The starting design was a 65-residue minibinder, modelled against the Type VI secretion-associated protein of the VC_A0118 family from *Budvicia aquatica*; the sequence used may be one domain of that protein. Every structure and every change in binding described here was computed by a model, and none was observed in an experiment.

Target sequence: MTKFFVRKCSFNQTTATSIKHVPAWDWAYELEKNRTSTNETAFLSSNSGGDNPKVLITTPALGRQPPRPILLFSCVDNITRIQVILVDPIRSGSNNITLKTNHGAIKTQWFIRDNGYVFEGSRGLPGIQEIQQLINAEKLTLESDDPVLDGLVFNLSTLPQAIAPLRSACHW
Starting binder sequence: NKERVKEELMEMLKELKEMKSPEANILHAAILLAIVMIDDIDDDEELEELLEQARKAFEEVKARQ

In silico complex, binder last:
């Protein structure tokens, strides 16, 4: 629980203890301020405890400096999401995406949200099945007809440990 | 109300992108993440507080440019 935050993000915040809460704004602001050369691509996490836990984990695009795209996994109200948050909005309107890993490629369709700044995977079982294909991969490379998305790379090496509380909160 | 708050935050992003300073880049990332987190904020008072904190940070960064 609390060791999750201490190990991943160098915050003196606790994970999963129902008594600590990082306000949404403060957590978002601390995300990039606390990146260092040793945790540049590690997943950072925020976790609210209690009866309806919220878990968010994020990593920035590999090889980029702020402002940079962010890969986000979340569990809120028993809904699991995977999203890519973008600096430049998607312009093409294409929903097609190939999720390429060291284990192969997944051709799928995601959803364009928030005026093109958010690209979100399917919810429910299909989305969870896609995420399960990523958990043991080393890197995720996006392939797309849209130049905003094409070639984005994310380090997944810390994902198995980082996503465990999220999987628990969302019961999968 | 969520859409109004998101729209206002998106306007800040456009300006921050052009500033190209370290402080503007950090705030840009924070605002992007805040936009996503808005979907999970049901309390209008919390939404307005988030927007006000973003506005204050935005004006402080602008003043330093």
């Amino acid at each position: 629980m609390t060791k999750f935050f201490v190990r991943k993000c160098s915050f003196n915040q606790t994970t999963a203890t129902s008594i600590k809460h990082v306000p949404a704004w403060d957590w978002a602001y601390e995300l990039e301020k606390n990146r260092t050369s040793t945790n540049e691509t590690a997943f950072l996490s925020s976790n609210s405890g209690g009866d309806n836990p919220k878990v968010l984990i994020t990593t920035p695009a590999l090889g980029r400096q702020p402002p940079r795209p962010i890969l986000l996994f979340s569990c809120v109200d028993n809904i699991t999401r995977i999203q890519v948050i973008l600096v430049d909005p998607i312009r093409s309107g294409s929903n097609n995406i190939t999720l390429k890993t060291n284990h192969g490629a997944i051709k799928t369709q995601w959803f364009i949200r928030d005026n093109g700044y958010v690209f979100e995977g399917s919810r429910g079982l299909p989305g969870i099945q896609e995420i399960q294909q990523l958990i043991n991969a080393e890197k995720l490379t996006l392939e797309s007809d849209d130049p905003v998305l094409d070639g984005l790379v994310f380090n997944l090496s810390t994902l198995p440990q980082a996503i465990a509380p999220l999987r628990s909160a969302c019961h999968w | 109300n969520k859409e109004r708050v998101k729209e206002e935050l998106m306007e800040m992003l456009k300006e921050l992108k052009e500033m190209k300073s370290p402080e503007a880049n950090i705030l840009h990332a924070a605002i992007l993440l805040a936009i996503v987190m808005i979907d999970d904020i049901d309390d209008d008072e919390e939404l307005e507080e988030l927007l006000e904190q973003a506005r204050k940070a935005f004006e402080e960064v602008k003043a330093r440019q």

The starting binder was modelled as three helices, the second of which supplied most of the interface. From that helix, L27, A30, I31 and A34 lay against the target's W25, L33 and M37 reached its W27 and A28, and L32 and V36 met its strand residue I85. Further along, D40 formed a salt bridge with the target's R81. Helix 1 contributed charge, with K6 paired to the target's D114 and K17 to its D88, while M10 packed on D114, N115 and Y117. Helix 3 touched the target mainly through Q53 and A54, both against W25. Each candidate below carried one or two mutations and was compared with the parent sequence, meaning the best design up to that point.

The first candidate combined K17R in helix 1 with I26R in helix 2, a variant predicted to be destabilizing for binding. R17 kept the salt bridge to the target's D88 and added packing on V87. I26 had packed on the target's Y29, E32 and K33, whereas R26 made only slight contact with E32 and K33. The lost hydrophobic packing may have contributed, although the pair was not separated. The parent sequence was unchanged.

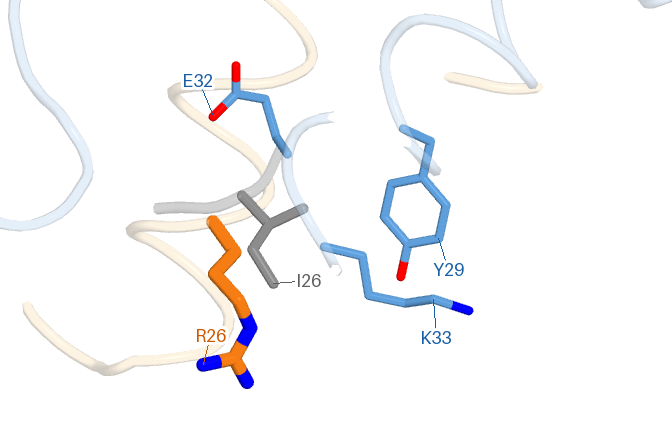
Close-up of I26R on the binder near target residues Y29, E32 and K33, with the old side chain gray, the new one orange and the target's residues blue. Each close-up shows one of several predicted models, with close polar atoms joined by dashes; some don't hold up in repeat predictions, and the text doesn't count them.

On the matter of K17R with L50I, the latter in helix 3, predicted binding suffered. R17 again held the salt bridge to the target's D88. I50 packed on W25, where L50 had made only marginal contact with A24, but elsewhere A30 lost its packing on A28 and L32 its packing on L86. The local contacts at the two mutated positions did not explain the decline. The parent sequence was retained.

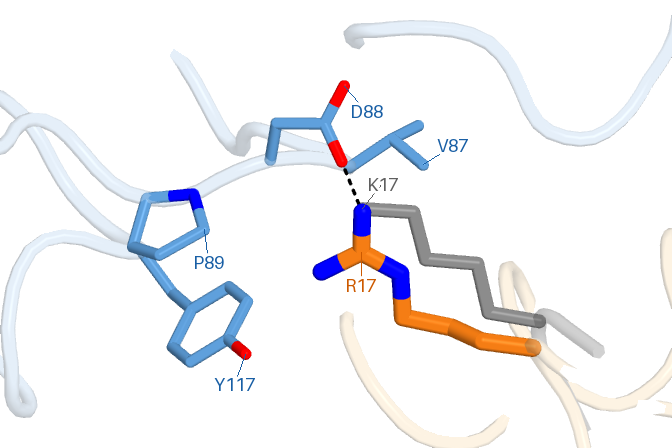
Close-up of K17R on the binder, with target residues V87, D88, P89 and Y117.

The next candidate carried K17F and A54N, and its predicted binding of the target deteriorated greatly. The model gave no reliable placement for this variant, so its new contacts could not be read. In the parent sequence, K17 paired with the target's D88 and A54 packed on W25. Phenylalanine has no charge with which to replace that salt bridge, a likely but unisolated part of the loss. Neither mutation was kept.

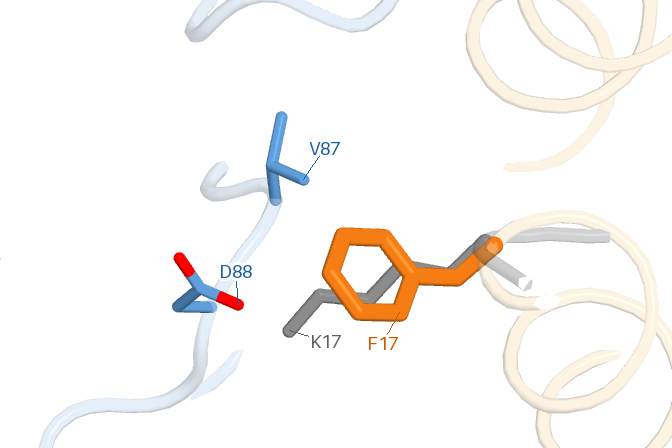
Close-up of K17F, laid onto the pose of the earlier design, with target residues V87 and D88.

For L33F and D40Y, both in helix 2, the computed effect on binding was favorable. L33 had packed on the target's W27 and A28; F33 packed on A28, L31, E32, T58 and I70. D40 gave up its salt bridge with R81, and Y40 instead packed on K54, L56 and V76 and hydrogen-bonded to S74. Larger aromatic side chains probably covered more of this surface, though the two contributions could not be divided. Both mutations entered the parent sequence.

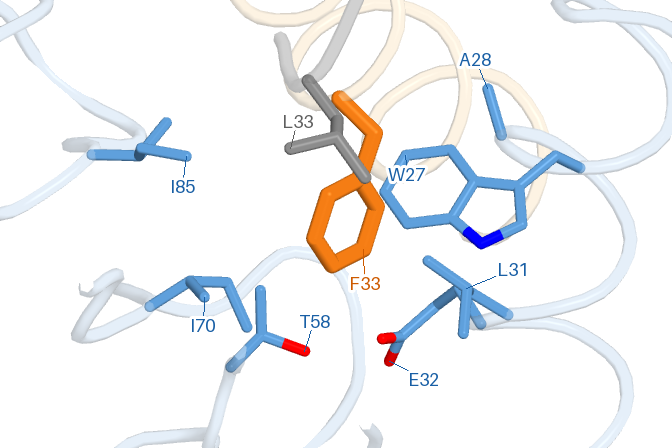
Close-up of L33F on the binder, with target residues W27, A28, L31, E32, T58, I70 and I85.

As a variant of that parent sequence, the candidate with K17R and M37L was predicted to be a stronger binder of the target. R17 kept the salt bridge to D88 and also packed on V87. L37 held the same three target neighbours as M37, namely F4, A24 and W27, while the binder's D42 lost a salt bridge with the target's K54. The contacts offered little explanation beyond the added packing of R17. Both mutations were carried forward.

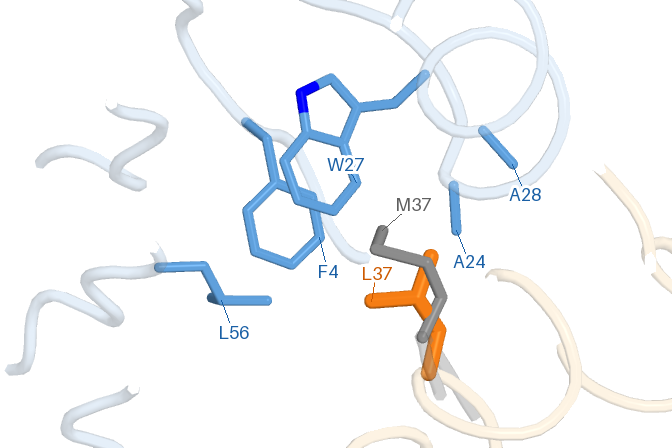
Close-up of M37L on the binder, with target residues F4, A24, W27, A28 and L56.

A57H in helix 3 was tested alone, and the model judged it stabilizing for binding. A57 had only grazed the target's W25, whereas H57 packed on both W25 and Y29. Elsewhere, L32 lost its packing on I85. Because no other mutation was present, the predicted gain belonged to A57H, and the larger aromatic ring plausibly suited these two aromatic neighbours. It joined the parent sequence.

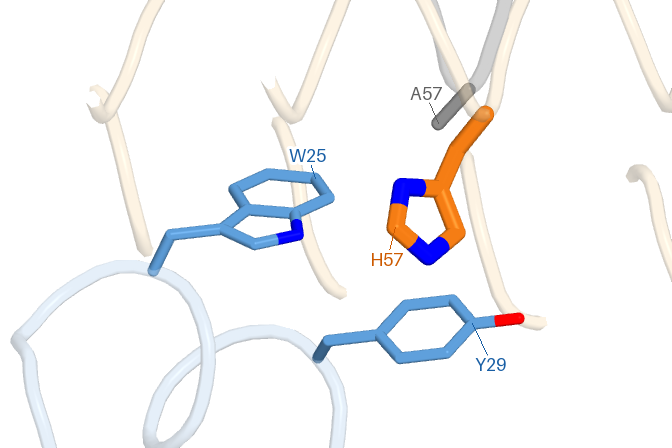
Close-up of A57H on the binder, with target residues W25 and Y29.

On the matter of F33I with Q53V, predicted binding suffered. F33 had by then packed on the target's W27, A28, L31, T58, L72 and I85; I33 kept A28 and met E32. V53 still packed on W25, as Q53 had. The smaller side chain at position 33 covered fewer target residues, which may have mattered, but the test did not show which mutation was responsible. The parent sequence kept F33 and Q53.

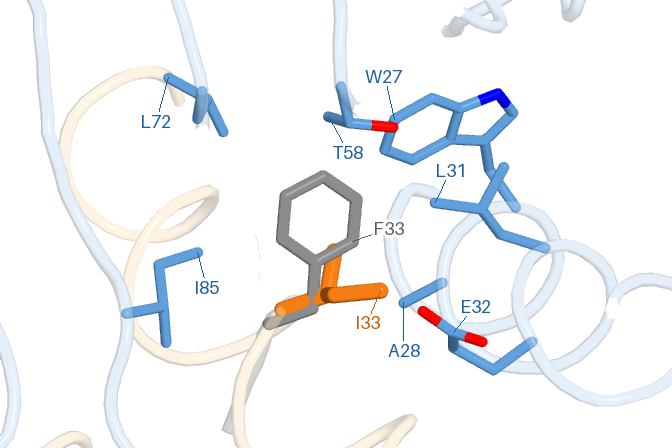
Close-up of F33I on the binder, with target residues W27, A28, L31, E32, T58, L72 and I85.

The same F33I was then paired with M10R in helix 1, and predicted binding of the target improved. R10 formed a salt bridge with the target's D114 and still packed on Y117, replacing the packing of M10 on D114, N115 and Y117. This time I33 reached A28, E32, T58 and I70. The new charge pair at D114 was a reasonable source of the gain, although F33I was not tested alone. Both mutations were adopted, so position 33 became isoleucine.

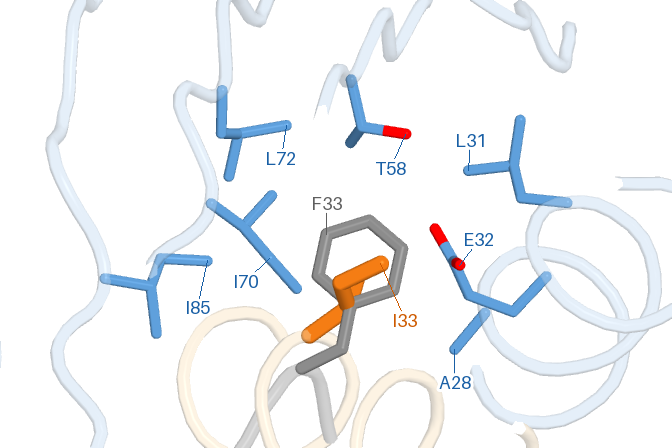
Close-up of F33I on the binder, with target residues A28, L31, E32, T58, I70, L72 and I85.

For I26R and A30Q, adjacent to one another on the target-facing side of helix 2, the computed effect on binding was essentially null. R26 packed on the target's E32, as I26 had in this parent sequence. Q30 lost the contact of A30 with W25 but kept Y29 and added A28 and E32. Gains and losses may have offset one another. The parent sequence stayed as it was.

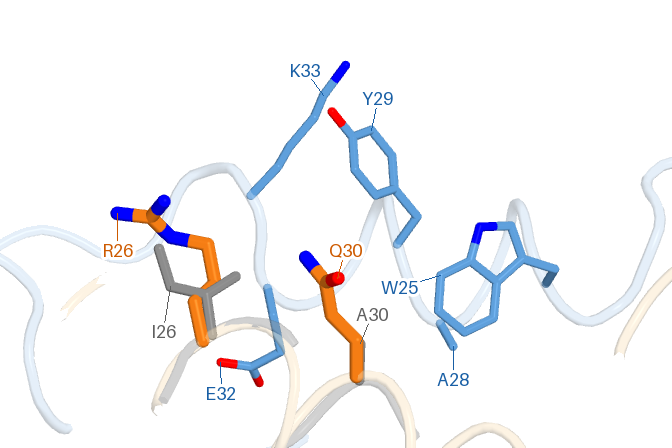
Close-up of I26R and A30Q on the binder, with target residues W25, A28, Y29, E32 and K33.

As a variant of the parent sequence, the candidate with R10I and L50I was predicted to be a far weaker binder of the target. I10 still packed on Y117 but could not form the salt bridge that R10 had made with D114. I50 packed on A24 and W25, which L50 had only brushed. Loss of the charge pair was the likelier cause, though L50I could not be excluded. Neither mutation was kept.

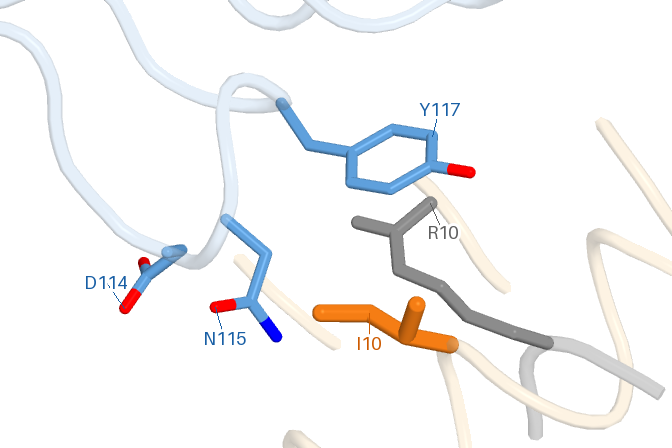
Close-up of R10I on the binder, with target residues D114, N115 and Y117.

R10E and L27D were introduced together, and the model judged the pair strongly destabilizing for binding. E10 hydrogen-bonded to the target's N115 but lost both the salt bridge to D114 and the packing on Y117. D27 made only faint contact with W25 and Y29, on which L27 had packed. Two acids had replaced a basic and a hydrophobic side chain, a poor match for an acidic residue and an aromatic pair. Their separate effects remained unknown, and the parent sequence was retained.

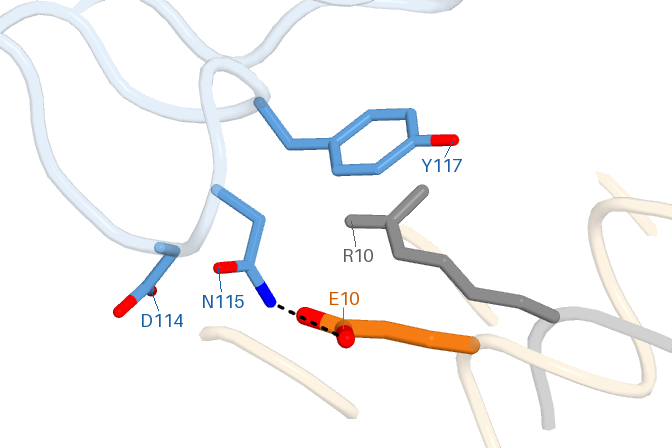
Close-up of R10E on the binder, with target residues D114, N115 and Y117.

On the matter of L27I with L37V, predicted binding was about unaffected. I27 kept Y29 but not W25, and V37 kept W27 but lost A24 and L56. Elsewhere, I33 gained packing on the target's L31, Y40 on K54 and I41 on A24. Both positions remained hydrophobic, which may be why the change was tolerated. The parent sequence was not altered.

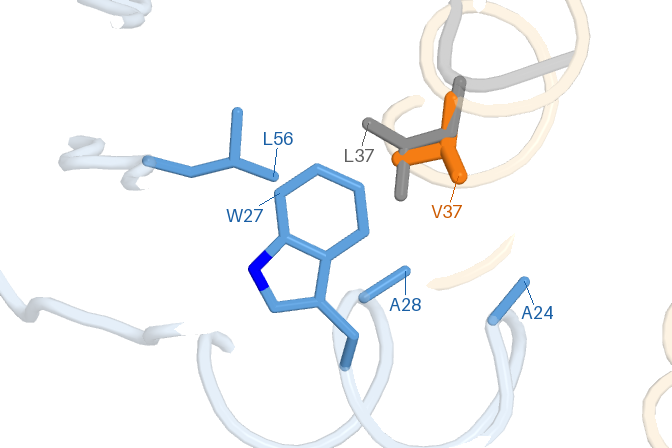
Close-up of L37V on the binder, with target residues A24, W27, A28 and L56.

With L32Q in helix 2 and L50F in helix 3, predicted binding of the target remained comparable. Q32 still packed on I70 and I85, and its side chain added a hydrogen bond to the backbone of the target's R68. F50 packed on A24 and W25, where L50 had barely reached. These additional contacts brought no clear predicted gain, and the interface did not show why. Neither mutation was carried forward.

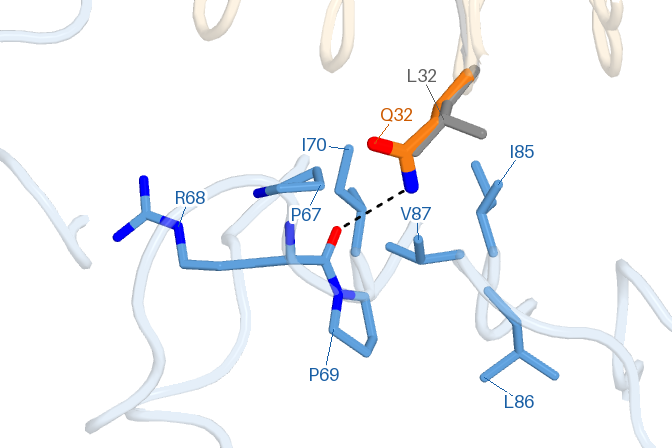
Close-up of L32Q on the binder, with target residues P67, R68, P69, I70, I85, L86 and V87.

For I31F and Q53E, the computed effect on binding was close to null. F31 and E53 both packed on the target's W25, just as I31 and Q53 had, and I33 gained packing on L31. The preserved contacts with W25 were consistent with the unchanged prediction. The parent sequence remained in place.

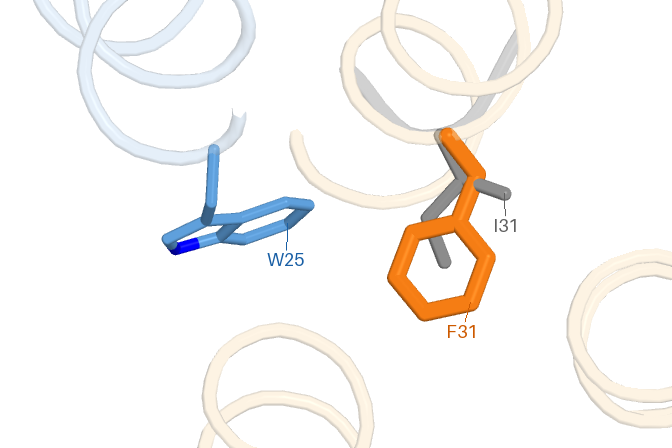
Close-up of I31F on the binder, with target residue W25.

As a variant of the parent sequence, A54M alone was predicted to be about as effective a binder of the target. M54 packed on W25, as A54 had, but the binder's L27, I31 and A34 lost their contacts with that tryptophan. In partial exchange, E49 formed a salt bridge with the target's K3, and the side chain of E46 hydrogen-bonded to the backbone of its F4. The larger side chain may have displaced its neighbours from W25. A54 was kept.

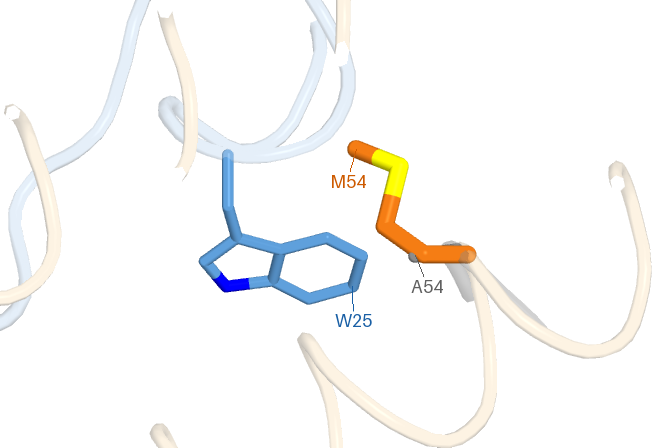
Close-up of A54M on the binder, with target residue W25.

E3H in helix 1 and A54V in helix 3 formed a pair that the model judged roughly neutral for binding. H3 stayed at the margin of the interface near the target's N115, as E3 had, and V54 packed on W25 like the alanine before it. With the contacts essentially preserved, little change would be expected. The parent sequence was unchanged.

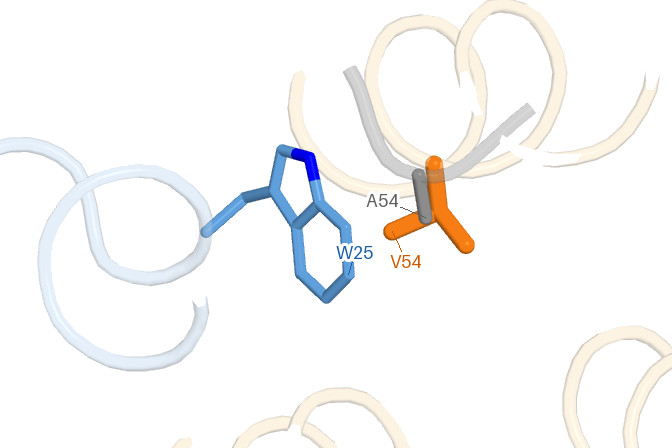
Close-up of A54V on the binder, with target residue W25.

On the matter of L32K with I33F, predicted binding suffered. K32 packed on I70 and I85, and its side chain hydrogen-bonded to the backbone of R68. F33 packed on A28, L31, L56 and T58, giving up the contacts of I33 with E32 and I70. A positive charge beside the hydrophobic I70 and I85 may have been costly, but I33F could equally have contributed. Both mutations were set aside.

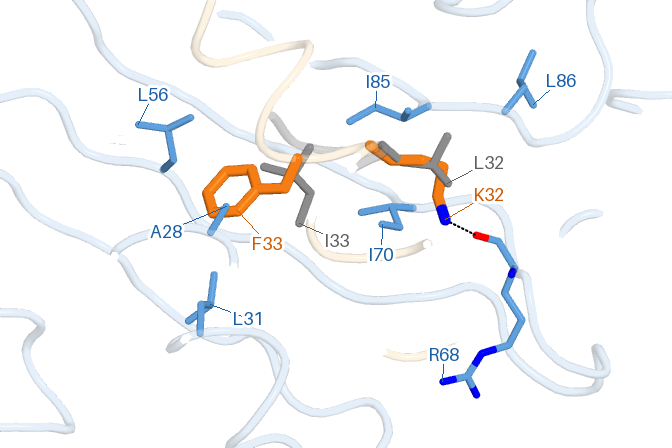
Close-up of L32K and I33F on the binder, with target residues A28, L31, L56, R68, I70, I85 and L86.

With A30S and L37V, predicted binding of the target remained comparable. S30 kept Y29 but lost W25, and V37 again kept W27 while losing A24 and L56. Y40 lost its hydrogen bond to R81 but gained packing on K54. The small size of serine, close to that of alanine, may have made it easy to accommodate. The parent sequence stood.

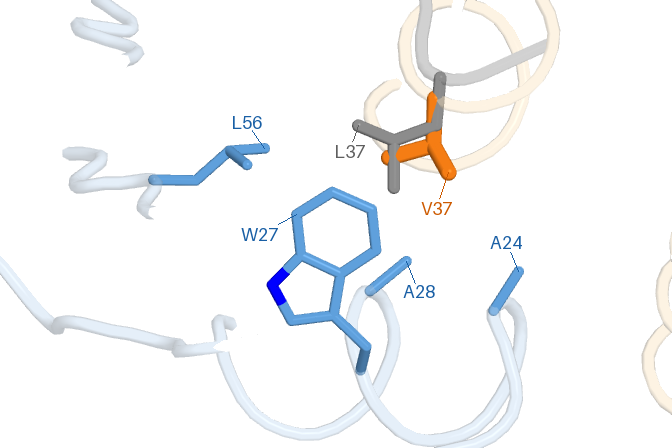
Close-up of L37V on the binder, with target residues A24, W27, A28 and L56.

For I33Q, tested alone, the computed effect on binding was strongly unfavorable. Q33 packed on A28, L31 and T58 but lost the contacts of I33 with E32 and I70. A30, I41 and E46 each gained a contact elsewhere, without rescuing the prediction. A polar side chain probably suited this largely hydrophobic pocket poorly, and here the loss could be assigned to the single mutation. I33 was retained.

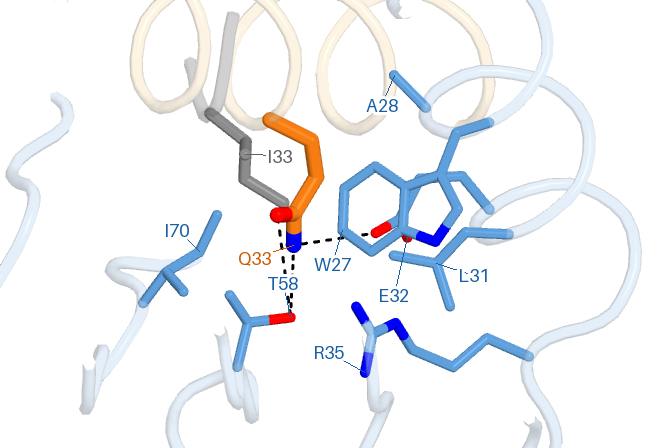
Close-up of I33Q on the binder, with target residues W27, A28, L31, E32, R35, T58 and I70.

The best design overall was therefore the one reached with M10R and F33I. Relative to the starting binder it carried M10R, K17R, L33I, M37L, D40Y and A57H, and it was predicted to bind far better.

Best binder sequence: NKERVKEELREMLKELREMKSPEANILHAAILIAIVLIDYIDDDEELEELLEQARKHFEEVKARQ

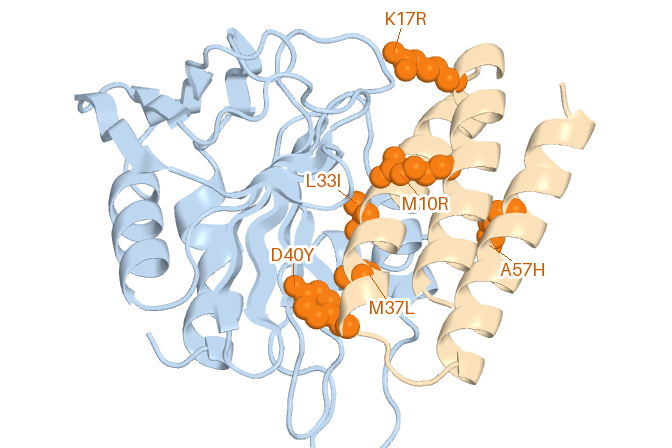
The whole final complex, with the target pale blue, the binder pale orange and the side chains that differ from the start shown as orange spheres.

Taken together, the predictions favored a binder whose second helix presented a hydrophobic face to this target. Position 33 needed a hydrophobic side chain against A28, T58 and I70: glutamine alone was strongly disfavored, whereas the ranking of isoleucine and phenylalanine depended on the accompanying mutations. Leucine served at position 37, and valine was tolerated there in two pairs. Position 27 accepted isoleucine, but aspartate appeared only in a much weaker pair and is best avoided beside W25 and Y29. At position 32, glutamine was tolerated in a pair, while lysine remained doubtful. Tyrosine at position 40 reached V76 and R81, and was favored in combination with L33F.

Around this face, the predictions favored basic side chains opposite the target's acids. Arginine at position 10 suited D114, and both isoleucine and glutamate there accompanied large losses. A basic residue at position 17 preserved the salt bridge to D88, although K17R itself had mixed outcomes in its pairs. In helix 3, histidine at position 57 was the clearest single gain, lying against W25 and Y29. Position 54 already sufficed as alanine, since methionine and valine brought no clear benefit. L50I appeared only in weaker pairs, a reason for caution rather than a verdict.